Changing a nanobody against a DUF2383 domain-containing protein

The nanobody covered a largely helical surface on a DUF2383 domain-containing protein from Fulvivirga, where exposed hydrophobic side chains lay among charged and polar ones. All structures and effects on binding described here were computed, and none was measured.

Target sequence (possibly one domain of the protein): MNNKKTKIKQLIKKLKMAEEIYKRASIKVHDRPMTEYFAALANKKNGFIDTLVANSQLGQENVSIGVKDRFRVEMEKIGIEVNSILIRLNEFELMDFCIKREEELVSMYQNVLNEYDDQDFVEKMILDQLVYSKDILIRLNEKKDTYEYKY

Starting nanobody: QVQLVESGGGLVQTGGSLRLSCAASGRVSILFAMGWFRQAPGKEREFVSSIILYKRKTFYANSVKGRFTISRDNAKNTVYLQMNSLKAEDTAVYYCAAANRFTEDYDRPEKYNYWGQGTQVTVSS

Structure prediction before any mutation:
């Protein structure tokens, strides 16, 4: 059993969800600095996915056409699911949704880190991404407080 | 933000044991570490122990190694300090602290952003 590989795949799914969430959020909000911020977050999450694929055991294995197609379909399903949820949210609810999903991602990063006691590059890579997620939470919570004040 | 509430302090005889609790509430997902510091009258606040929240790693001041154990309950966002073989020099107000910044170590008070009000521990002969 390769528990590390399973957890990395789960993390990639969560990262894809985050990417799609921030893409949709960048379109939905009316505040231009927030539009730009969300778009940058989406791009950053996509880069994190690429980094994990390139530097984990997932990138070391040749995958069959069936497995590759299943992964692509799963990523498309995530995009559809995210869109169906976000289309119904106002901007305040959107902030809550983004924060909650990022908190889940933080939890997933921490779960993955438990598998890497002494890995210099992989552990550091995962930890760097976790630090970025916690910084996102700080900034989103600050912005959410602004929205609550308005309403 | 983050609120920290300590409990479990009290009076105990030399050689005795005490268990401190620190419950964290609020925006706890941003925290990287929690720790314990102590301050005796007329002295500077001193590091006791810390625990890393994103992996299983703990740190102790040399003066408490082998006697004190820090642990956590992830489900309750609570950190514990089990203090065994207590000595008179352990008498102090014990403060829980939490850090929202990443750093290589958490053995200094300036690394911590949130502080509890403290709980008195008194070790008598």
């Amino acid at each position: 059993m390769n528990n590390k590989k399973t957890k990395i795949k789960q993390l990639i799914k969560k990262l894809k969800m985050a990417e799609e969430i921030y893409k949709r959020a960048s379109i939905k909000v009316h505040d231009r600095p927030m539009t730009e911020y969300f778009a940058a977050l989406a791009n950053k999450k996509n880069g994190f996915i690429d980094t994990l694929v390139a530097n984990s055991q997932l990138g070391q294995e040749n995958v069959s056409i069936g497995v590759k197609d299943r992964f692509r379909v799963e990523m498309e399903k995530i995009g559809i699911e995210v869109n169906s949820i976000l289309i119904r949210l106002n901007e305040f609810e959107l902030m809550d949704f983004c924060i909650k999903r990022e908190e889940e991602l933080v939890s997933m990063y921490q779960n993955v880190l438990n598998e890497y006691d002494d890995q210099d590059f992989v552990e550091k890579m995962i930890l760097d991404q976790l630090v970025y997620s916690k910084d996102i939470l700080i900034r989103l919570n600050e912005k959410k407080d602004t929205y609550e004040y308005k309403y | 933000q983050v609120q920290l509430v300590e409990s479990g302090g009290g009076l105990v005889q030399t050689g005795g044991s005490l268990r401190l609790s620190c419950a964290a509430s609020g925006r706890v997902s941003i925290l990287f570490a929690m720790g314990w510091f102590r301050q005796a009258p007329g002295k500077e606040r001193e590091f006791v122990s810390s625990i890393i929240l994103y992996k299983r790693k703990t740190f102790y001041a040399n003066s408490v190694k082998g006697r004190f154990t820090i642990s956590r309950d992830n489900a309750k966002n609570t950190v514990y300090l089990q203090m065994n073989s207590l000595k008179a020099e352990d008498t102090a107000v014990y403060y829980c602290a939490a850090a929202n910044r990443f750093t290589e170590d958490y053995d200094r008070p300036e690394k911590y952003n949130y502080w509890g009000q403290g709980t008195q521990v008194t070790v008598s002969s």

Numbering is sequential along each chain, with no antibody scheme applied. At the start, the binder's CDR1 (R27 and S29 to F32) lay along the target from V131 to D145. In CDR2, Y54 rested against target Q110, L113, L127 and L130, and K55 paired with target E123. F102 in CDR3 covered target L127 and V131. Each step changed a binder residue in the working design, the best one up to that point.

Step 1. In the model, F32→W appeared to boost binding. The CDR1 phenylalanine had lain against target V131 and K134, and the larger indole also reached L130, which may explain the gain. Meanwhile, binder Y54 lost touch with L130 and binder I30 with target L137. The W32 variant became the working design.

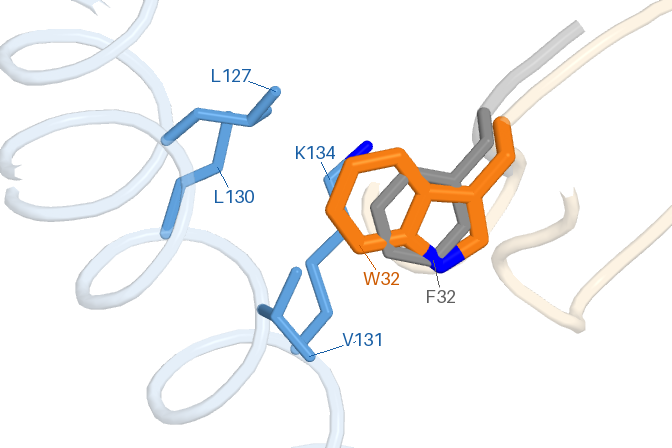
F32→W near target L127, L130, V131 and K134, with the old side chain gray, the new one orange and target residues blue. In every panel, a dashed line is a polar contact in that particular model; the discussion ignores those that don't recur across predictions.

Step 2. F102→I counted as a large downgrade to predicted binding. The CDR3 ring had covered target L127 and V131, whereas the isoleucine variant could not be placed reliably on the target. Isoleucine is also hydrophobic, so the ring's reach or flat shape probably mattered. F102 stayed.

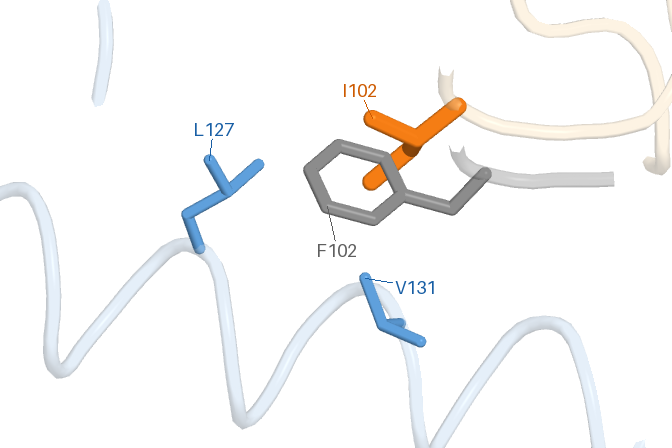
F102→I beside target L127 and V131.

Step 3. The note on F102→V was that it seemed to hurt predicted binding badly. No dependable complex emerged to replace the one in which the ring met target L127 and V131. Valine is shorter than isoleucine and likewise branches near the backbone, so it presumably could not span that patch.

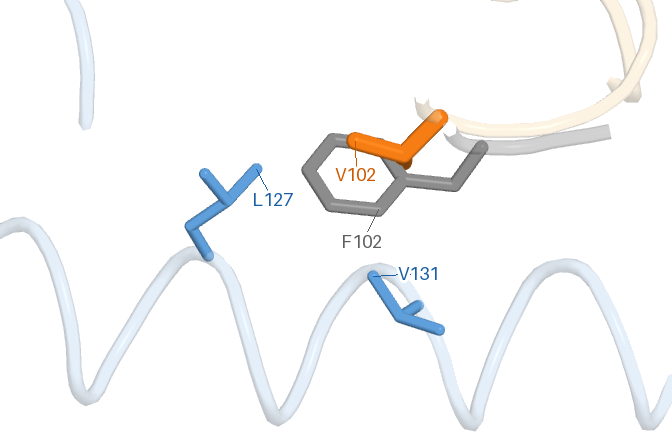
F102→V with target L127 and V131.

Step 4. As modelled, K55→W appeared to compromise binding severely. In the working design, this CDR2 lysine formed salt bridges with target D118 and E123, lay against E123 and hydrogen-bonded to the backbone of target Y116. Tryptophan left the binder's position uncertain, plausibly because a neutral ring cannot complement an acidic site. K55 was kept.

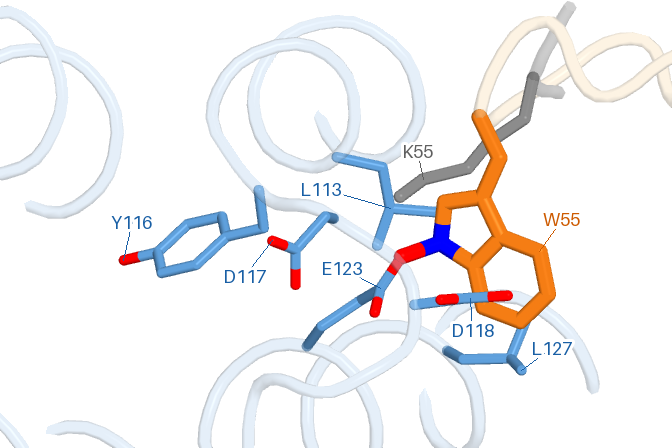
K55→W among target L113, Y116, D117, D118, E123 and L127.

Step 5. I30→F amounted to a steep downgrade in expected binding. The CDR1 isoleucine had rested on target I138, and the phenylalanine variant yielded no trustworthy arrangement. Since both side chains are nonpolar, the ring may have been the wrong size or shape for the space. I30 remained.

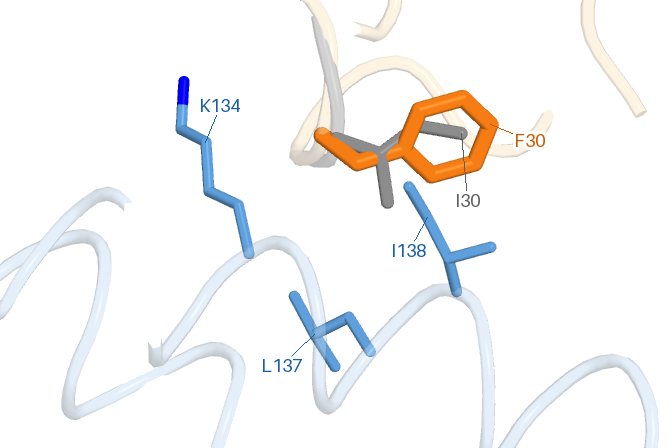
I30→F near target K134, L137 and I138.

Step 6. I30→S seemed to hurt predicted binding. Where isoleucine had sat against target I138, serine only grazed K134 and I138, and neighboring binder S29 lost its backbone hydrogen bond to K134. Together with step 5, this suggested that a medium-sized aliphatic side chain suited the position and helped seat the loop.

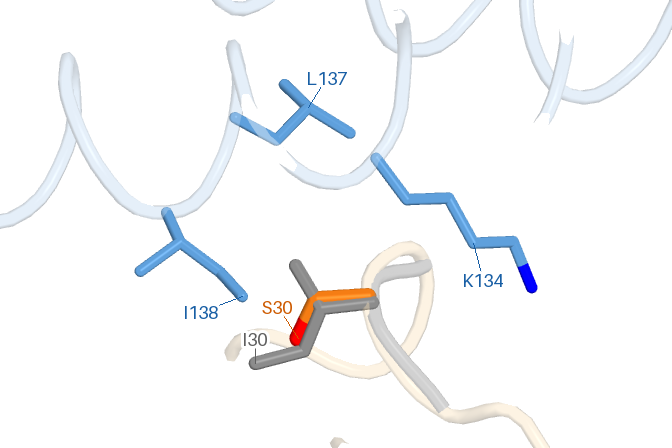
I30→S alongside target K134, L137 and I138.

Step 7. By the calculation, S29→W appeared to compromise binding heavily. The CDR1 serine had contributed a backbone hydrogen bond to target K134, and with tryptophan the model settled on no convincing complex. The indole may have been too bulky to fit while the loop held that bond. The change was dropped.

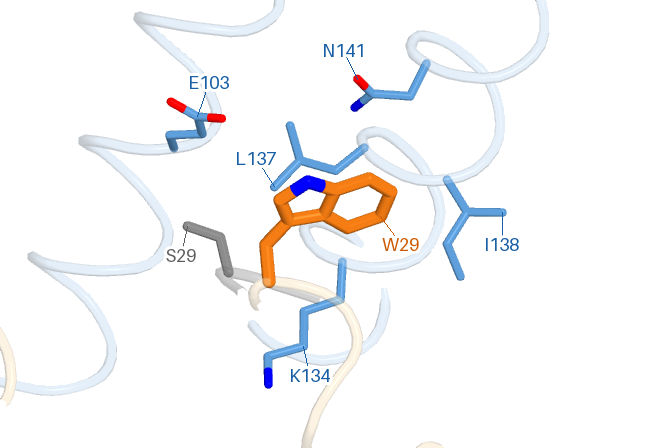
S29→W with target E103, K134, L137, I138 and N141.

Step 8. L31→Y was a downgrade to modelled binding. Leucine and tyrosine made the same backbone hydrogen bond from CDR1 to target K134, so the contacts did not explain the decline. L31 stayed in the working design.

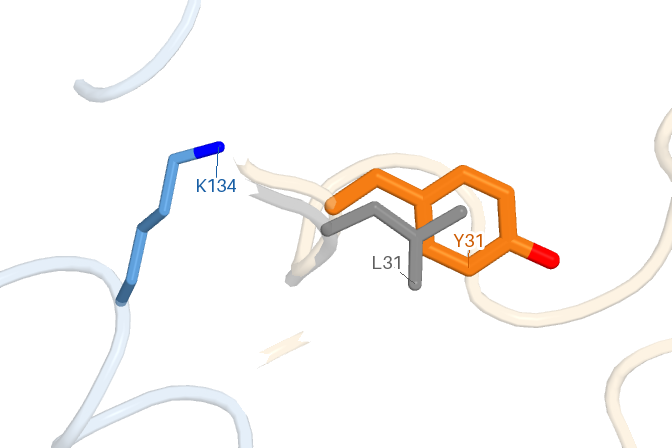
L31→Y next to target K134.

Step 9. The entry for L31→N was that it seemed to hurt computed binding greatly. The variant had no credible placement, although asparagine could in principle make the same backbone bond to target K134. With both a larger and a smaller polar replacement faring worse, leucine may have been helping to shape CDR1.

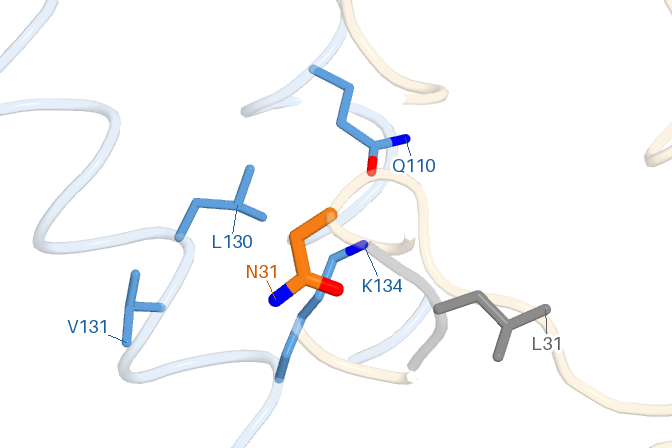
L31→N, laid onto the earlier design's pose, with target Q110, L130, V131 and K134.

Step 10. In the prediction, K55→M appeared to weaken binding sharply, and the binder's position became unreliable. Methionine approximates lysine's long, flexible chain but lacks the ammonium group suited to target D118, E123 and the Y116 backbone. This pointed to the charged tip as the important part of K55.

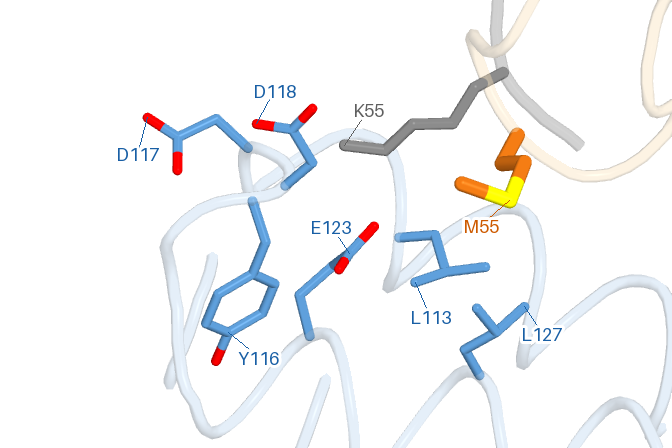
K55→M amid target L113, Y116, D117, D118, E123 and L127.

Step 11. K57→N ranked as a major downgrade to predicted binding. This CDR2 lysine had formed a salt bridge with D118 in a target loop, and the variant gave no well-supported complex. Asparagine, shorter and neutral, probably could not stand in for that charge pair. K57 was retained.

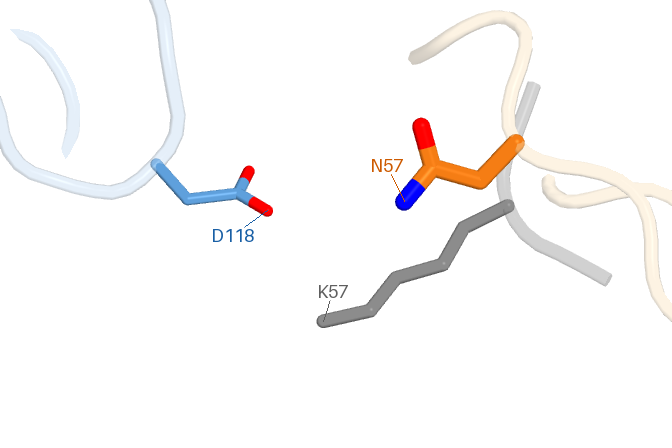
K57→N beside target D118.

Step 12. F102→T seemed to hurt expected binding. Threonine only brushed target V131 and gave up the ring's contact with L127, consistent with a need for broad coverage here. The contacts did not reveal why it fared less badly than isoleucine or valine. F102 again stayed.

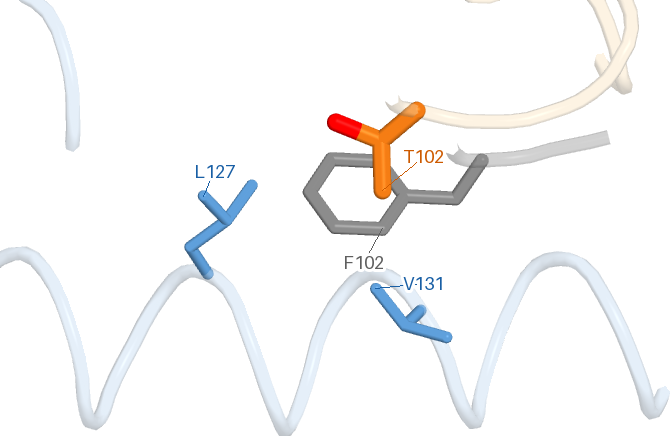
F102→T near target L127 and V131.

Step 13. According to the model, K55→H appeared to compromise binding drastically, leaving no dependable fit. Histidine is shorter than lysine and mostly uncharged at neutral pH, so it was presumably a poor partner for target D118 and E123. Every replacement tried here had removed the full positive charge.

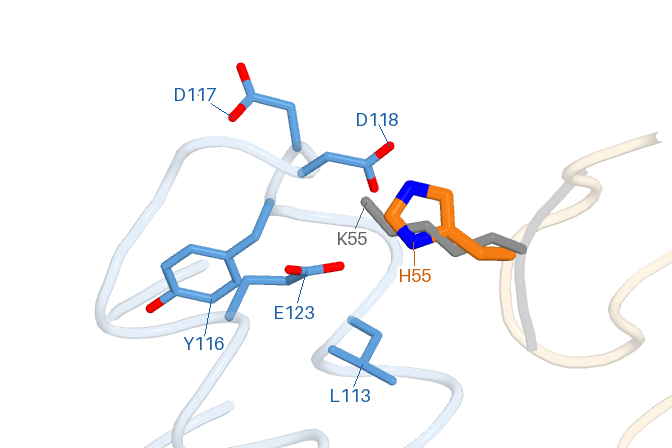
K55→H with target L113, Y116, D117, D118 and E123.

Step 14. W32→Y came out as an upgrade to predicted binding. Tyrosine still lay against target V131 and K134 but released L130, which binder Y54 regained. The narrower ring may have left Y54 more room, though this contact pattern resembled the original phenylalanine's and did not fully explain the gain. Y32 entered the working design.

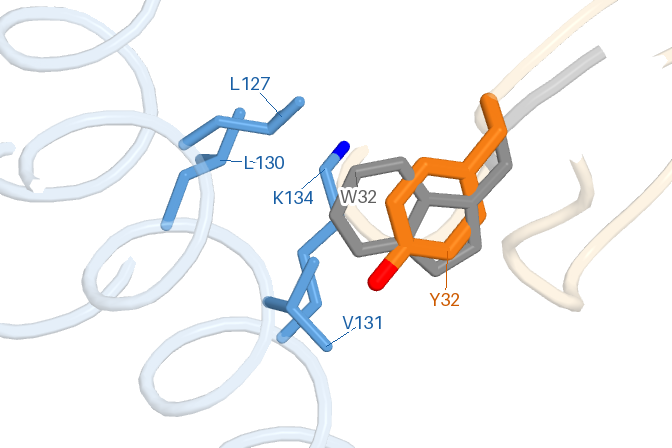
W32→Y beside target L127, L130, V131 and K134.

Step 15. K57→N, now made alongside Y32, seemed to hurt modelled binding badly. As in step 11, replacing the lysine that paired with target D118 left the complex poorly defined. The repeat strengthened the inference that this salt bridge helped anchor CDR2, and K57 stayed.

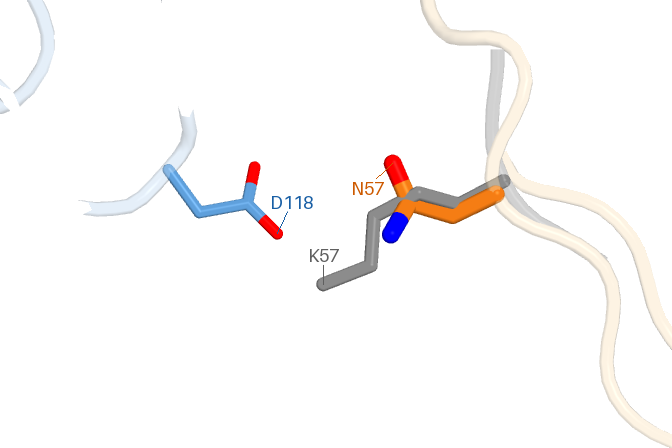
K57→N, laid onto the earlier design's pose, with target D118.

Step 16. As computed, S29→L appeared to boost binding. Leucine preserved serine's backbone hydrogen bond to target K134 and added side-chain contact with target E103 and V106. It probably buried nonpolar surface on the valine and the glutamate's carbon chain without needing as much room as tryptophan. L29 was carried forward.

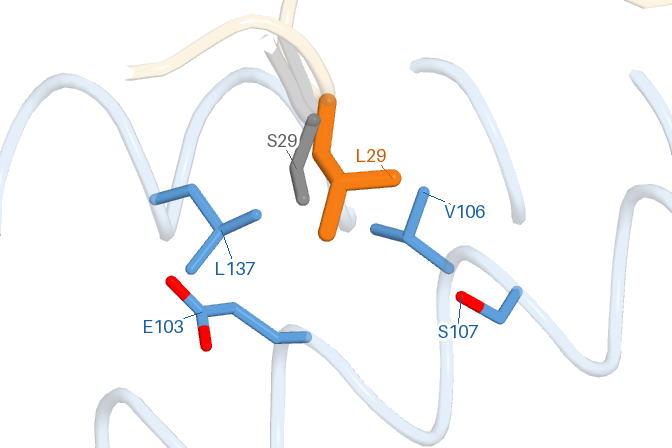
S29→L near target E103, V106, S107 and L137.

Step 17. Y32→W, made with L29 present, was roughly neutral for predicted binding. Tryptophan added target L127 and L130 to tyrosine's contacts with V131 and K134, but binder Y54 again lost L130, and these effects may have cancelled. Tyrosine's advantage in step 14 therefore seemed to depend on the rest of the loop. Y32 was kept.

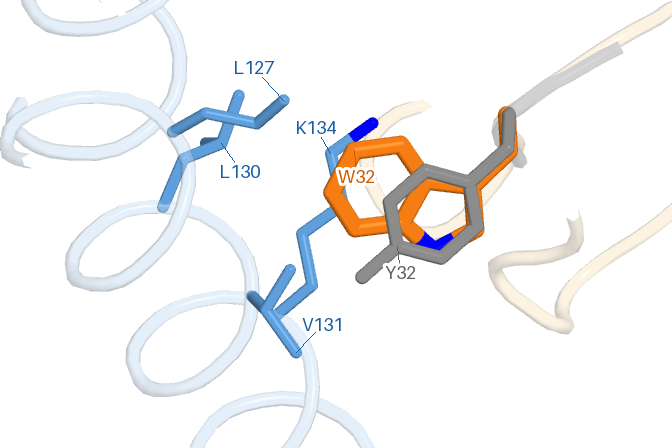
Y32→W with target L127, L130, V131 and K134.

The best design was the one from step 16, carrying S29→L + F32→Y relative to the start. Its predicted binding was far better than the starting nanobody's, although confidence in the modelled interface was only moderate.

Final nanobody: QVQLVESGGGLVQTGGSLRLSCAASGRVLILYAMGWFRQAPGKEREFVSSIILYKRKTFYANSVKGRFTISRDNAKNTVYLQMNSLKAEDTAVYYCAAANRFTEDYDRPEKYNYWGQGTQVTVSS

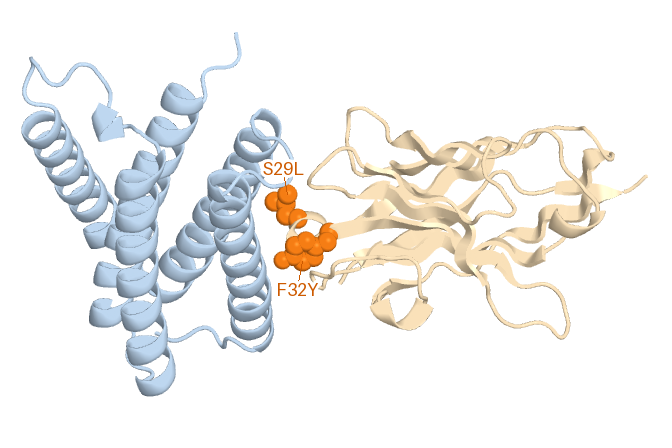
The whole final complex, with the target pale blue, the binder pale orange and side chains that differ from the start as orange spheres.

On this target, the predictions favored hydrophobic cover along the helices and positive charge at the acidic edge. Binder K55 and K57 supplied that charge, with K55 facing target D118 and E123 and K57 facing D118. Over target L127 and V131, phenylalanine was preferred at binder position 102. Position 32 did best with tyrosine or tryptophan against target V131 and K134.

Elsewhere in CDR1, the predictions favored medium-sized aliphatic side chains: L29 against target E103 and V106, I30 against I138, and L31, with the backbones of 29 and 31 bonding to target K134. Binder R27 (at target N141 and D145) and Y54 (at Q110, L127 and L130) also formed part of the final interface, but were never varied.

The changes to avoid, as predicted, were neutral replacements for binder K55 or K57, smaller branched side chains at 102, bulky rings at 29, 30 or 31, and small polar residues at 30 or 31.